Q: The target is an RNA polymerase sigma-70 region 2 domain-containing protein from Haliea sp.

Target sequence: MSYYIDNMKFEELIGQFKSGDKSKEDELFGMFDTLIDRLMLSFKFKVDHEEAKQECFLLILKVLNNFNRDSGQAFNYFTTVILNNLRLLYSKAKKYNEKMDNYKAIKSGNYIPSSAPTDPL

Starting minibinder, the first reference: DDEIADFLRQVARSAADDVEGHPDDELNRYAAAFFAIVLSGDRSEAAQERIIDIYLAIQDELEERRREARQ

This is the structural model for those sequences.
Amino acid sequence: MSYYIDNMKFEELIGQFKSGDKSKEDELFGMFDTLIDRLMLSFKFKVDHEEAKQECFLLILKVLNNFNRDSGQAFNYFTTVILNNLRLLYSKAKKYNEKMDNYKAIKSGNYIPSSAPTDPL
Amino acid sequence: DDEIADFLRQVARSAADDVEGHPDDELNRYAAAFFAIVLSGDRSEAAQERIIDIYLAIQDELEERRREARQ
């Protein structure tokens, strides 16, 4: 499975990156990218995909140094980080859409009956 | 499709591997429930929400146990 995340390889690359060895950094970031993509494809979060992916990647980089041998498997650790973030982003998007729907309703009620002189004909 | 099913099976197996290190009837029930939904092939929004809830509950409990073990 070419998109499968090999946890042993994942942890090896994380360890190398944290030790200052940046020689395989592109491979590591590719694995994070794949994990985010698979989680977003597998679960129906109604969010902007590119924005959510950027947010997940930034969060991963922020917490990467916190991962250690006491954190459990890297696959589970980062899947947890990503799923929590996607749920948060989905909740924010849902709240924002509700605000915009209210705004549109108010504006439509105010706009259509514009008896102002903007349309004297 | 088959790719999503394979990935969800990976998620379930990875969670079960963490639970295996902590033999507990409740964690085993959560892992079994997760596997049951994944193997059913139910891709409905309700099933997806339940899978996420179960997964995060397992991970929260395991993290708490790891934290307690360090004290």

A: Every structure and binding outcome here is predicted by computation, and none is measured.

Q: Summarise the predicted binding consequence of changing the binder's Gln48 to Leu.

A: Greatly reduced binding is predicted. Gln48, in the binder's third helix, rests against the target's Phe43, while the mutant has no reliable bound arrangement. Leucine would ordinarily suit an aromatic neighbour, so this contact does not explain the result.

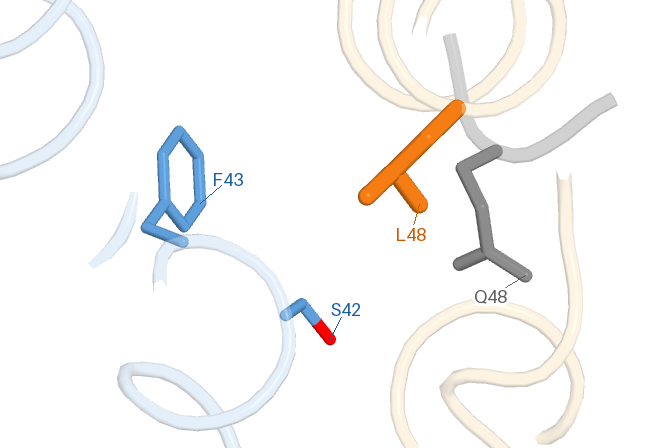
Gln48 to Leu beside the target's Ser42 and Phe43, with the old side chain gray, the new one orange and target residues blue. Here and below, any dashes link polar atoms that lie close in one sampled model; the discussion ignores those that don't recur across predictions.

Q: Is the Leu56 to Phe mutant expected to keep, gain or lose binding?

A: It is likely to lose a great deal. Leu56, in the third helix, lies against the target's Thr80, Asn84 and Arg87, and phenylalanine also reaches Leu83. However, the binder's Tyr55 trades a hydrogen bond to the target's Asn76 for one to Thr80, and the binder's Gln59 leaves Asn76. The larger ring may push its neighbours out of position.

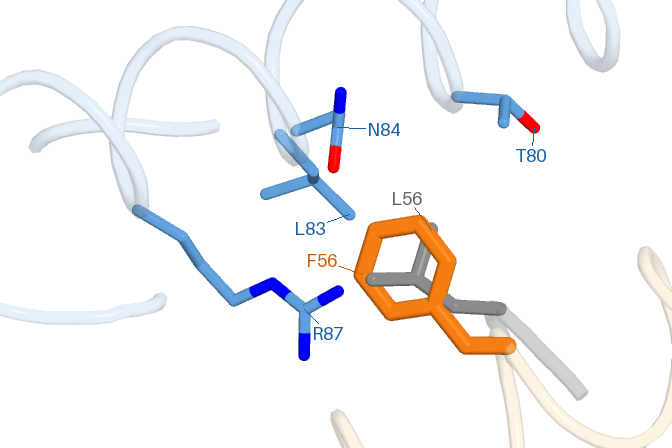
Leu56 to Phe, with the target's Thr80, Leu83, Asn84 and Arg87.

Q: Report the expected outcome of Arg66 to Tyr relative to the reference.

A: Binding is likely improved, and this mutant becomes the reference. Arg66, late in the third helix, touches only the target's Ser71. Tyrosine keeps that contact, meets Asp70 and hydrogen-bonds to Asn68, so a rigid ring with a polar tip seems to suit this edge of the site. Further away, the binder's Glu3 gains a salt bridge to the target's Arg38, and its Ile4 reaches the target's Leu41.

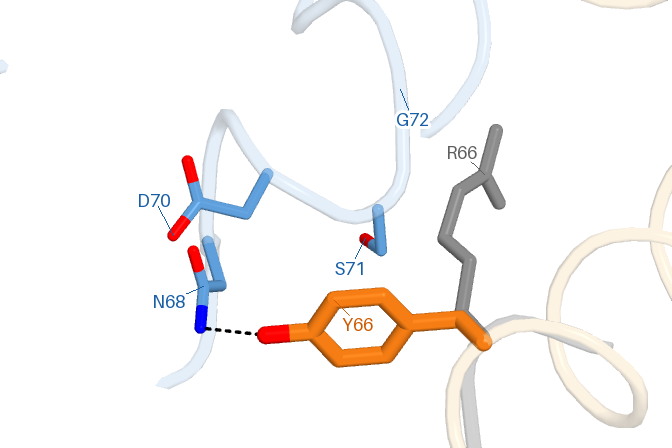
Arg66 to Tyr, with the target's Asn68, Asp70, Ser71 and Gly72.

Q: With Tyr66 in place, is binding better after Gln10 to Asp, or not?

A: It is predicted to be far worse. Gln10, in the first helix, contacts the target's Tyr3 and Phe75 and hydrogen-bonds to the backbone of Tyr4 and Ile5. Aspartate only grazes Tyr4 and Phe75. It is shorter and has no side-chain hydrogen to donate, which probably costs it those backbone bonds.

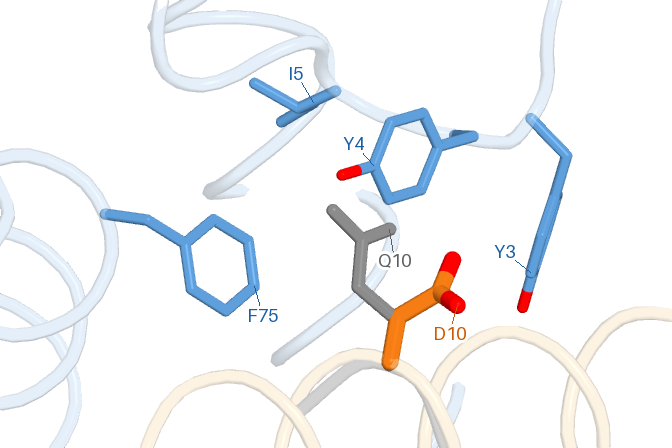
Gln10 to Asp, with the target's Tyr3, Tyr4, Ile5 and Phe75.

Q: If we make Leu56 to Phe in the Tyr66 reference, do we lose affinity?

A: Yes, predicted affinity falls sharply. Leu56 sits against the target's Thr80 and Asn84 here, and the mutant finds no dependable placement. Phenylalanine fares badly in both backgrounds, suggesting limited room along this target helix.

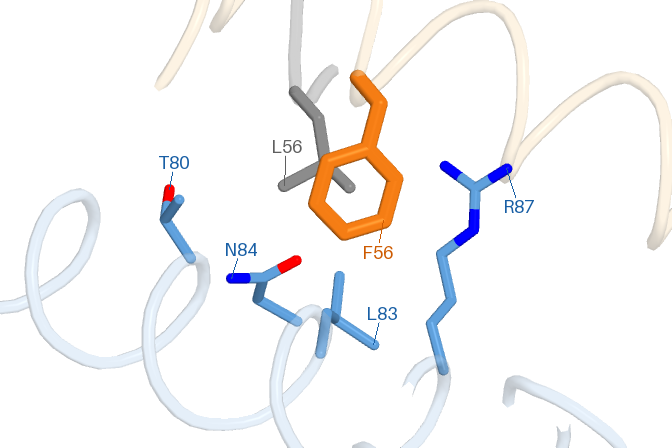
Leu56 to Phe in the Tyr66 design, with the target's Thr80, Leu83, Asn84 and Arg87.

Q: Does the Ala15 to Leu mutant bind more tightly than the reference?

A: No, its modelled binding is much weaker. Ala15, in the first helix, just brushes the target's Asn76, and with leucine the complex becomes uncertain. A larger side chain may crowd the hydrogen bonds that neighbouring binder residues make to Asn76.

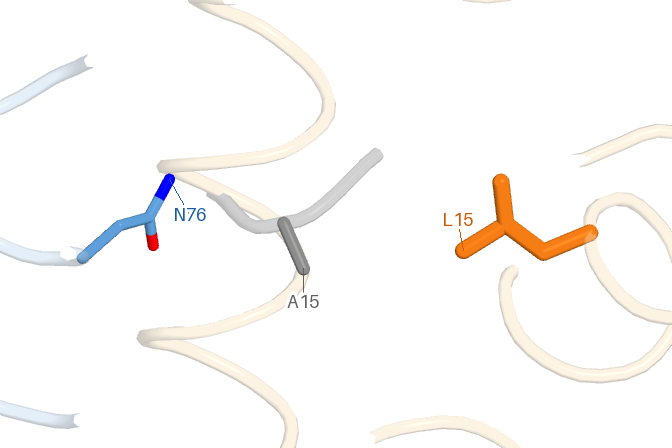
Ala15 to Leu, laid onto the reference pose near the target's Asn76.

Q: What is the predicted consequence of Gln10 to Tyr?

A: Binding is expected to drop steeply. Glutamine's bonds to the target's Tyr4 and Ile5 backbone give way to a complex with no settled arrangement. Tyrosine can donate a hydrogen bond, but its bulky ring probably cannot put the donor in the same place.

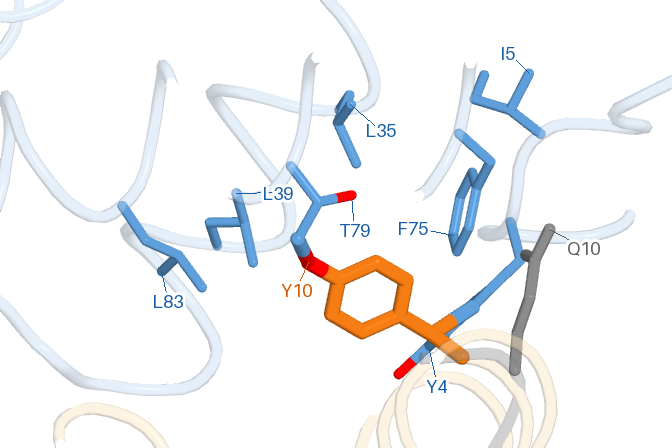
Gln10 to Tyr, with target residues including Tyr4, Ile5, Leu35 and Phe75.

Q: Should the Phe7 to Gln mutant keep, gain or lose binding?

A: It is likely to lose heavily. Phe7, in the first helix, nestles among the target's Tyr4, Leu35, Arg38, Leu39 and Phe75. The mutant cannot be placed with confidence, plausibly because a polar amide is a poor filling for this largely hydrophobic pocket.

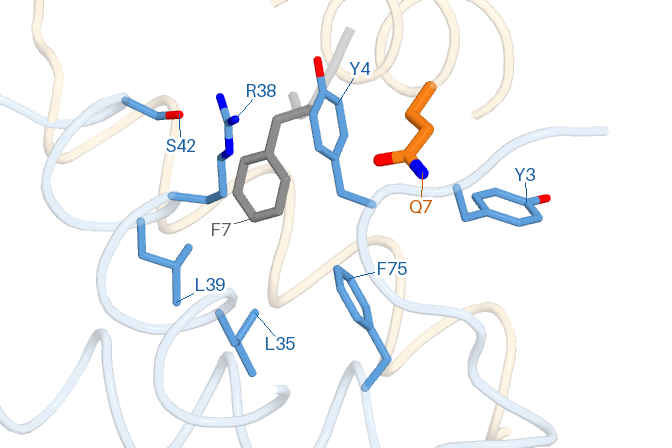
Phe7 to Gln, laid onto the reference pose among target residues including Leu35, Arg38, Leu39 and Phe75.

Q: How is Phe7 to Met expected to compare with the reference?

A: Binding is likely to be severely impaired, again without a trustworthy bound structure. Methionine is hydrophobic, but slimmer and more flexible than phenylalanine. The pocket beside the target's Leu35, Leu39 and Phe75 appears to need the ring's shape as well as its greasiness.

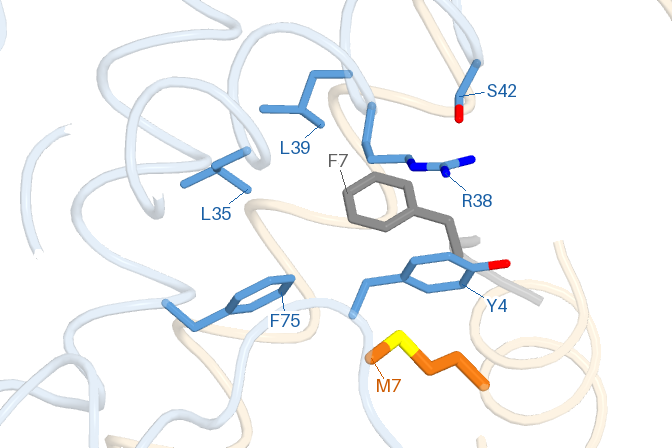
Phe7 to Met, laid onto the reference pose among target residues including Leu35, Arg38, Leu39 and Phe75.

Q: Is binding better after Gln59 to Leu?

A: No, the prediction is far worse. Gln59, in the third helix, lies against the target's Asn76 and Thr80, whereas the mutant has no clear docking position. Those polar neighbours may prefer an amide to a branched hydrocarbon, although no hydrogen bond from Gln59 is seen.

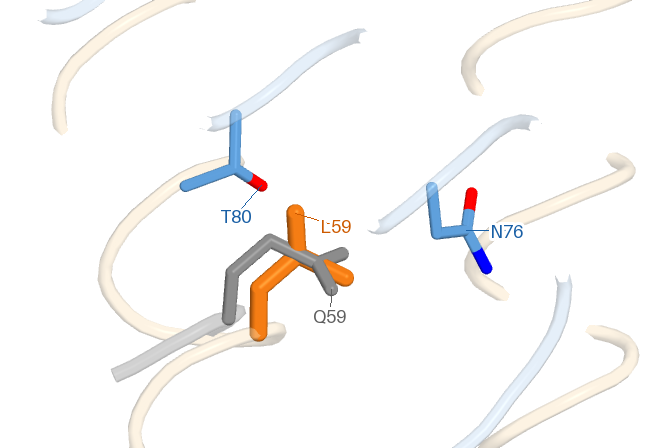
Gln59 to Leu, with the target's Asn76 and Thr80.

Q: If we make Asp6 to Asn, do we lose affinity?

A: Yes, computed affinity falls a long way. Asp6, in the first helix, touches the target's Tyr4, and asparagine leaves the binding arrangement unresolved. The substitution removes a charge while preserving size, and the contact with Tyr4 does not account for so large an effect.

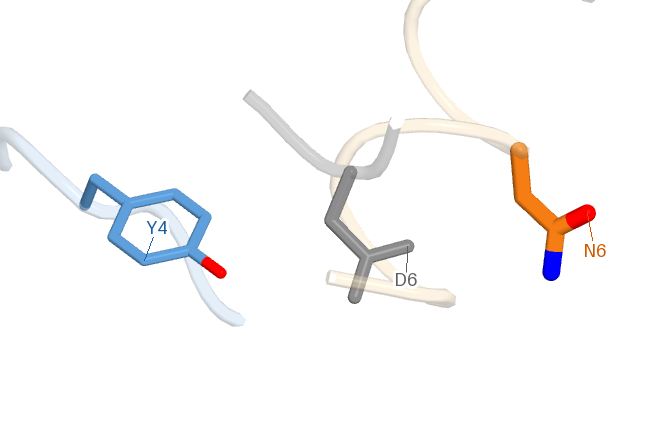
Asp6 to Asn, laid onto the reference pose beside the target's Tyr4.

Q: Does the Ile51 to Arg mutant bind more tightly?

A: No, binding is predicted to be weaker. Ile51, in the third helix, presses against the target's Phe43, which arginine hardly reaches. A compact hydrophobic group seems to cover that ring better than a long, charged one.

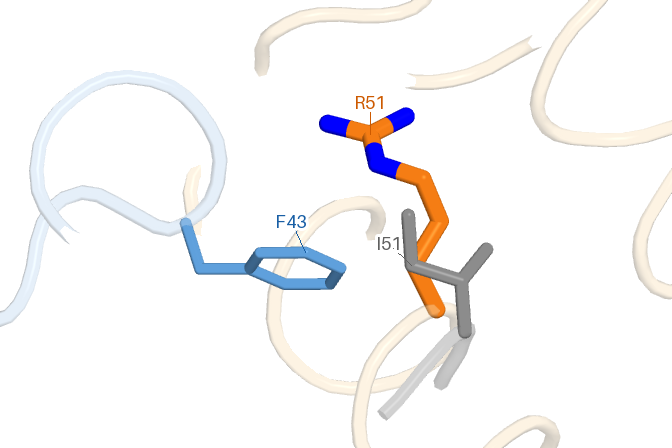
Ile51 to Arg, with the target's Phe43.

Q: Summarise the predicted effect of Ala15 to Ile.

A: Much reduced binding is expected. Alanine's light contact with the target's Asn76 is replaced by an uncertain complex. Isoleucine and leucine branch differently yet fare alike, pointing to size as the likely difficulty.

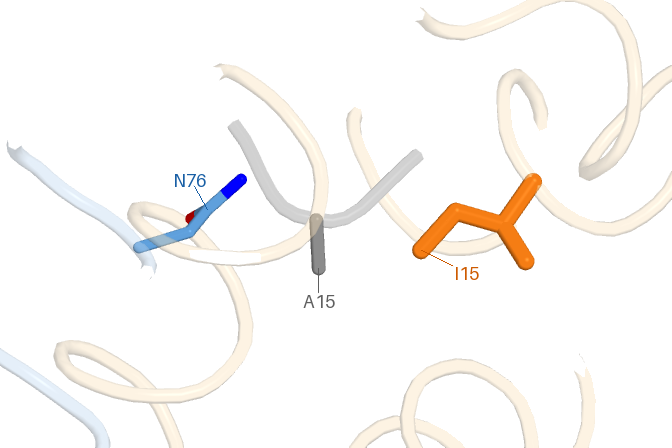
Ala15 to Ile, laid onto the reference pose near the target's Asn76.

Q: Is Ser14 to Thr expected to keep, gain or lose binding?

A: It is likely to lose binding. Ser14, in the first helix, touches the target's Phe75 and hydrogen-bonds through its hydroxyl to Gln73 and Asn76. Threonine stays against these residues and keeps a backbone bond to Asn76, but the hydroxyl's bonds disappear, perhaps because the added methyl turns it away. The binder's Tyr66 also loses its bond to the target's Asn68.

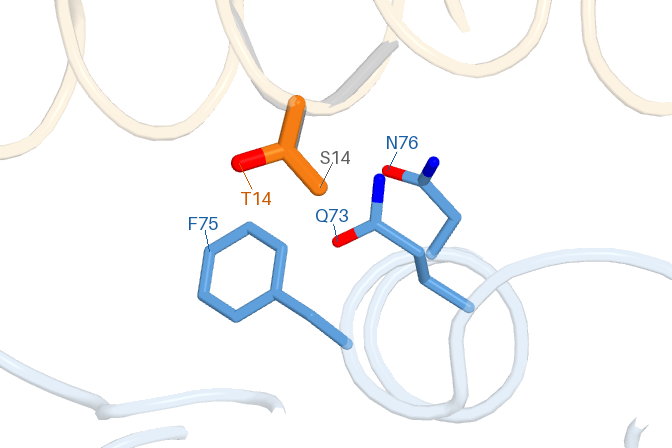
Ser14 to Thr, with the target's Gln73, Phe75 and Asn76.

Q: Report the expected outcome of changing the binder's Arg70 to Thr.

A: Binding is likely impaired. Arg70, at the end of the third helix, skims the target's Asn68, and threonine makes no lasting contact. In the distant first helix, Glu3 loses its salt bridge to the target's Arg38, and Ile4 and Phe7 lose the target's Leu41 and Tyr4, respectively. The faint local contact does not explain those shifts.

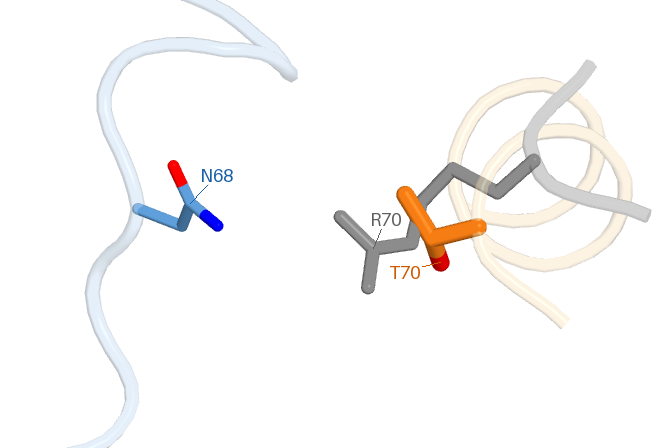
Arg70 to Thr, with the target's Asn68.

Q: Is binding better after the binder's Ile4 to Gln, or not?

A: It is modelled as far worse. Ile4, early in the first helix, leans on the target's Leu41 and Ser42, and the mutant has no convincing fit. A polar amide probably cannot replace the hydrophobic contact with Leu41.

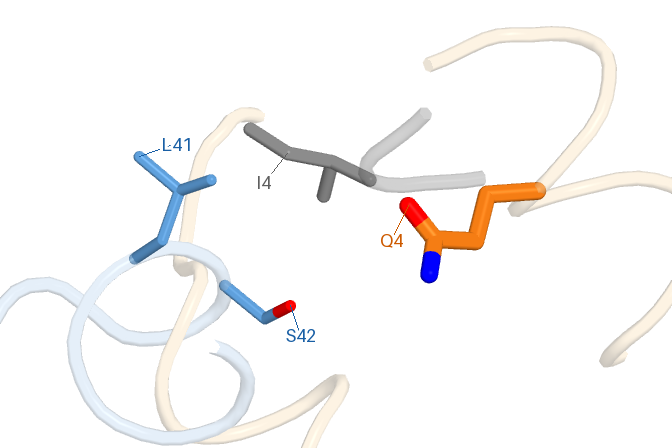
Ile4 to Gln, laid onto the reference pose beside the target's Leu41 and Ser42.

Q: If we make Gln48 to Leu in the Tyr66 reference, do we lose affinity?

A: No, we are predicted to gain it, and this mutant becomes the reference. Leucine keeps glutamine's contact with the target's Phe43 and adds Lys44. The backbone of the binder's loop residue Arg43 now hydrogen-bonds to Lys44, and the binder's Phe7 reaches the target's Ser42. Leucine may suit the aromatic ring and lysine's hydrocarbon stem, but the benefit depends on background. The same substitution fares very badly with Arg66, and the contacts do not explain the reversal.

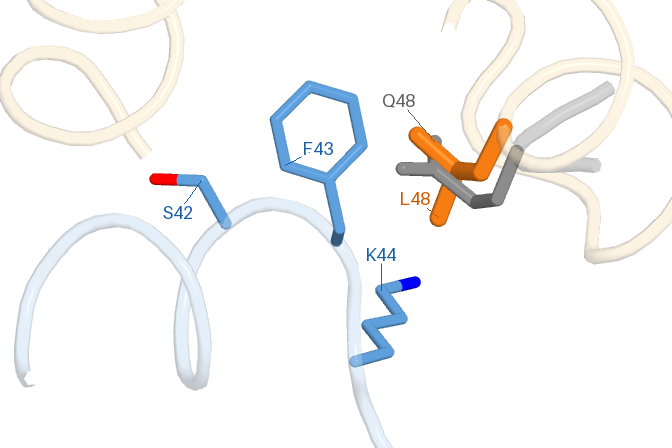
Gln48 to Leu in the Tyr66 design, with the target's Ser42, Phe43 and Lys44.

Q: With Leu48 and Tyr66 both present, does Ala15 to Leu give tighter binding?

A: No, predicted binding is much weaker. Alanine still only grazes the target's Asn76, and leucine again yields no reliable complex, consistent with a shortage of space.

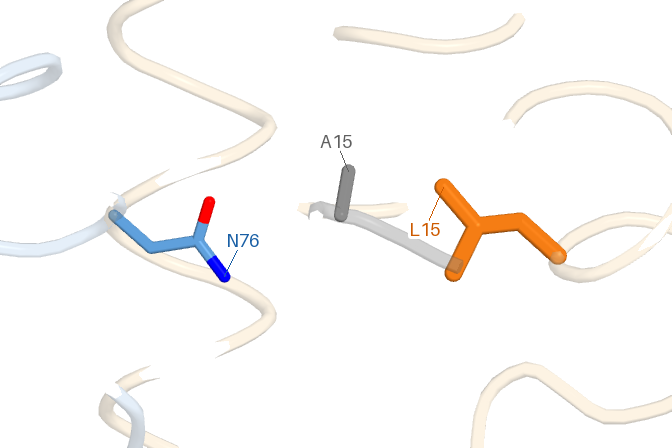
Ala15 to Leu, laid onto the pose of the Leu48 and Tyr66 design near the target's Asn76.

Q: What is the predicted consequence of Asp18 to Glu?

A: Reduced binding is expected. Asp18, in the first helix, lies against the target's Gly72 and Gln73 and hydrogen-bonds to Asn76 and to both the backbone and side chain of Gln73. Glutamate keeps only the Asn76 bond, and the binder's Tyr66 slips from the target's Asn68 and Asp70 toward Gly72. With the charge unchanged, the extra length probably overshoots the loop.

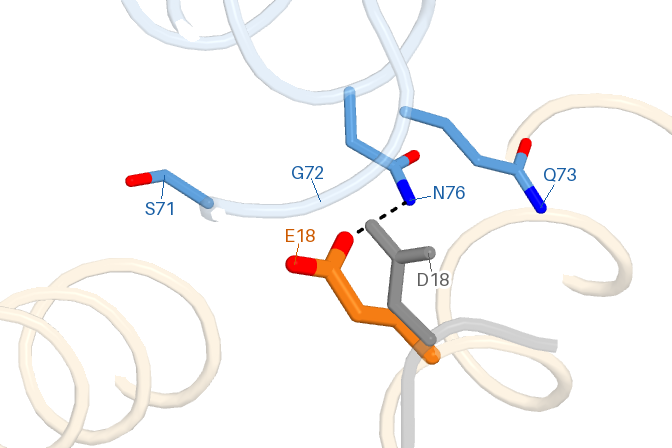
Asp18 to Glu, with the target's Ser71, Gly72, Gln73 and Asn76.

Q: Which design is best overall?

A: The one carrying Arg66 to Tyr and Gln48 to Leu, which is predicted to bind far better than the start, with a confidently modelled interface.

Its sequence: DDEIADFLRQVARSAADDVEGHPDDELNRYAAAFFAIVLSGDRSEAALERIIDIYLAIQDELEERYREARQ

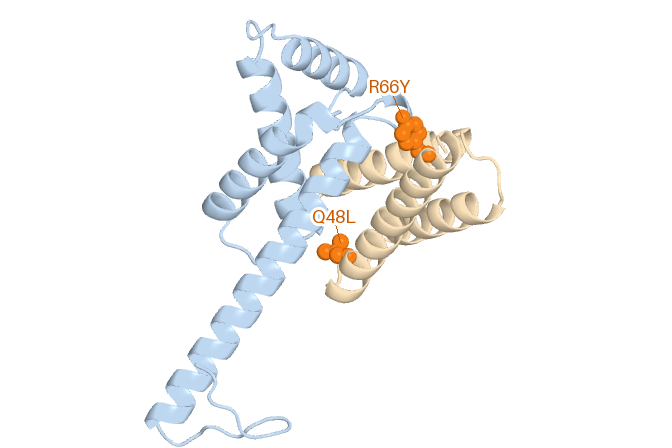
The final complex, with the target pale blue, the binder pale orange and the changed side chains, Leu48 and Tyr66, as orange spheres.

Q: What does this target want from a binder?

A: The predictions favor hydrophobic side chains of particular shapes on the binder's first and third helices. Phe7 fills the pocket by the target's Leu35, Leu39 and Phe75, Ile4 meets Leu41, and Leu56 fits along Thr80 and Asn84. Ile51 covers the target's Phe43, joined by Leu48, which is favored only alongside Tyr66.

They also favor polar groups with the right reach: Gln10 for the target's backbone at Ile5, Ser14 and Asp18 for Gln73 and Asn76, and Tyr66 for Asn68. The binder's Tyr55 bonds to Asn76 and its Asp53 pairs with Arg87, though neither is tested by substitution. Asp6, Gln59 and Arg70 are best retained, for less certain reasons.

The predictions argue against added bulk at binder positions 15 and 56, polar replacements at 4, 7 and 51, and even conservative swaps at 7, 14 and 18.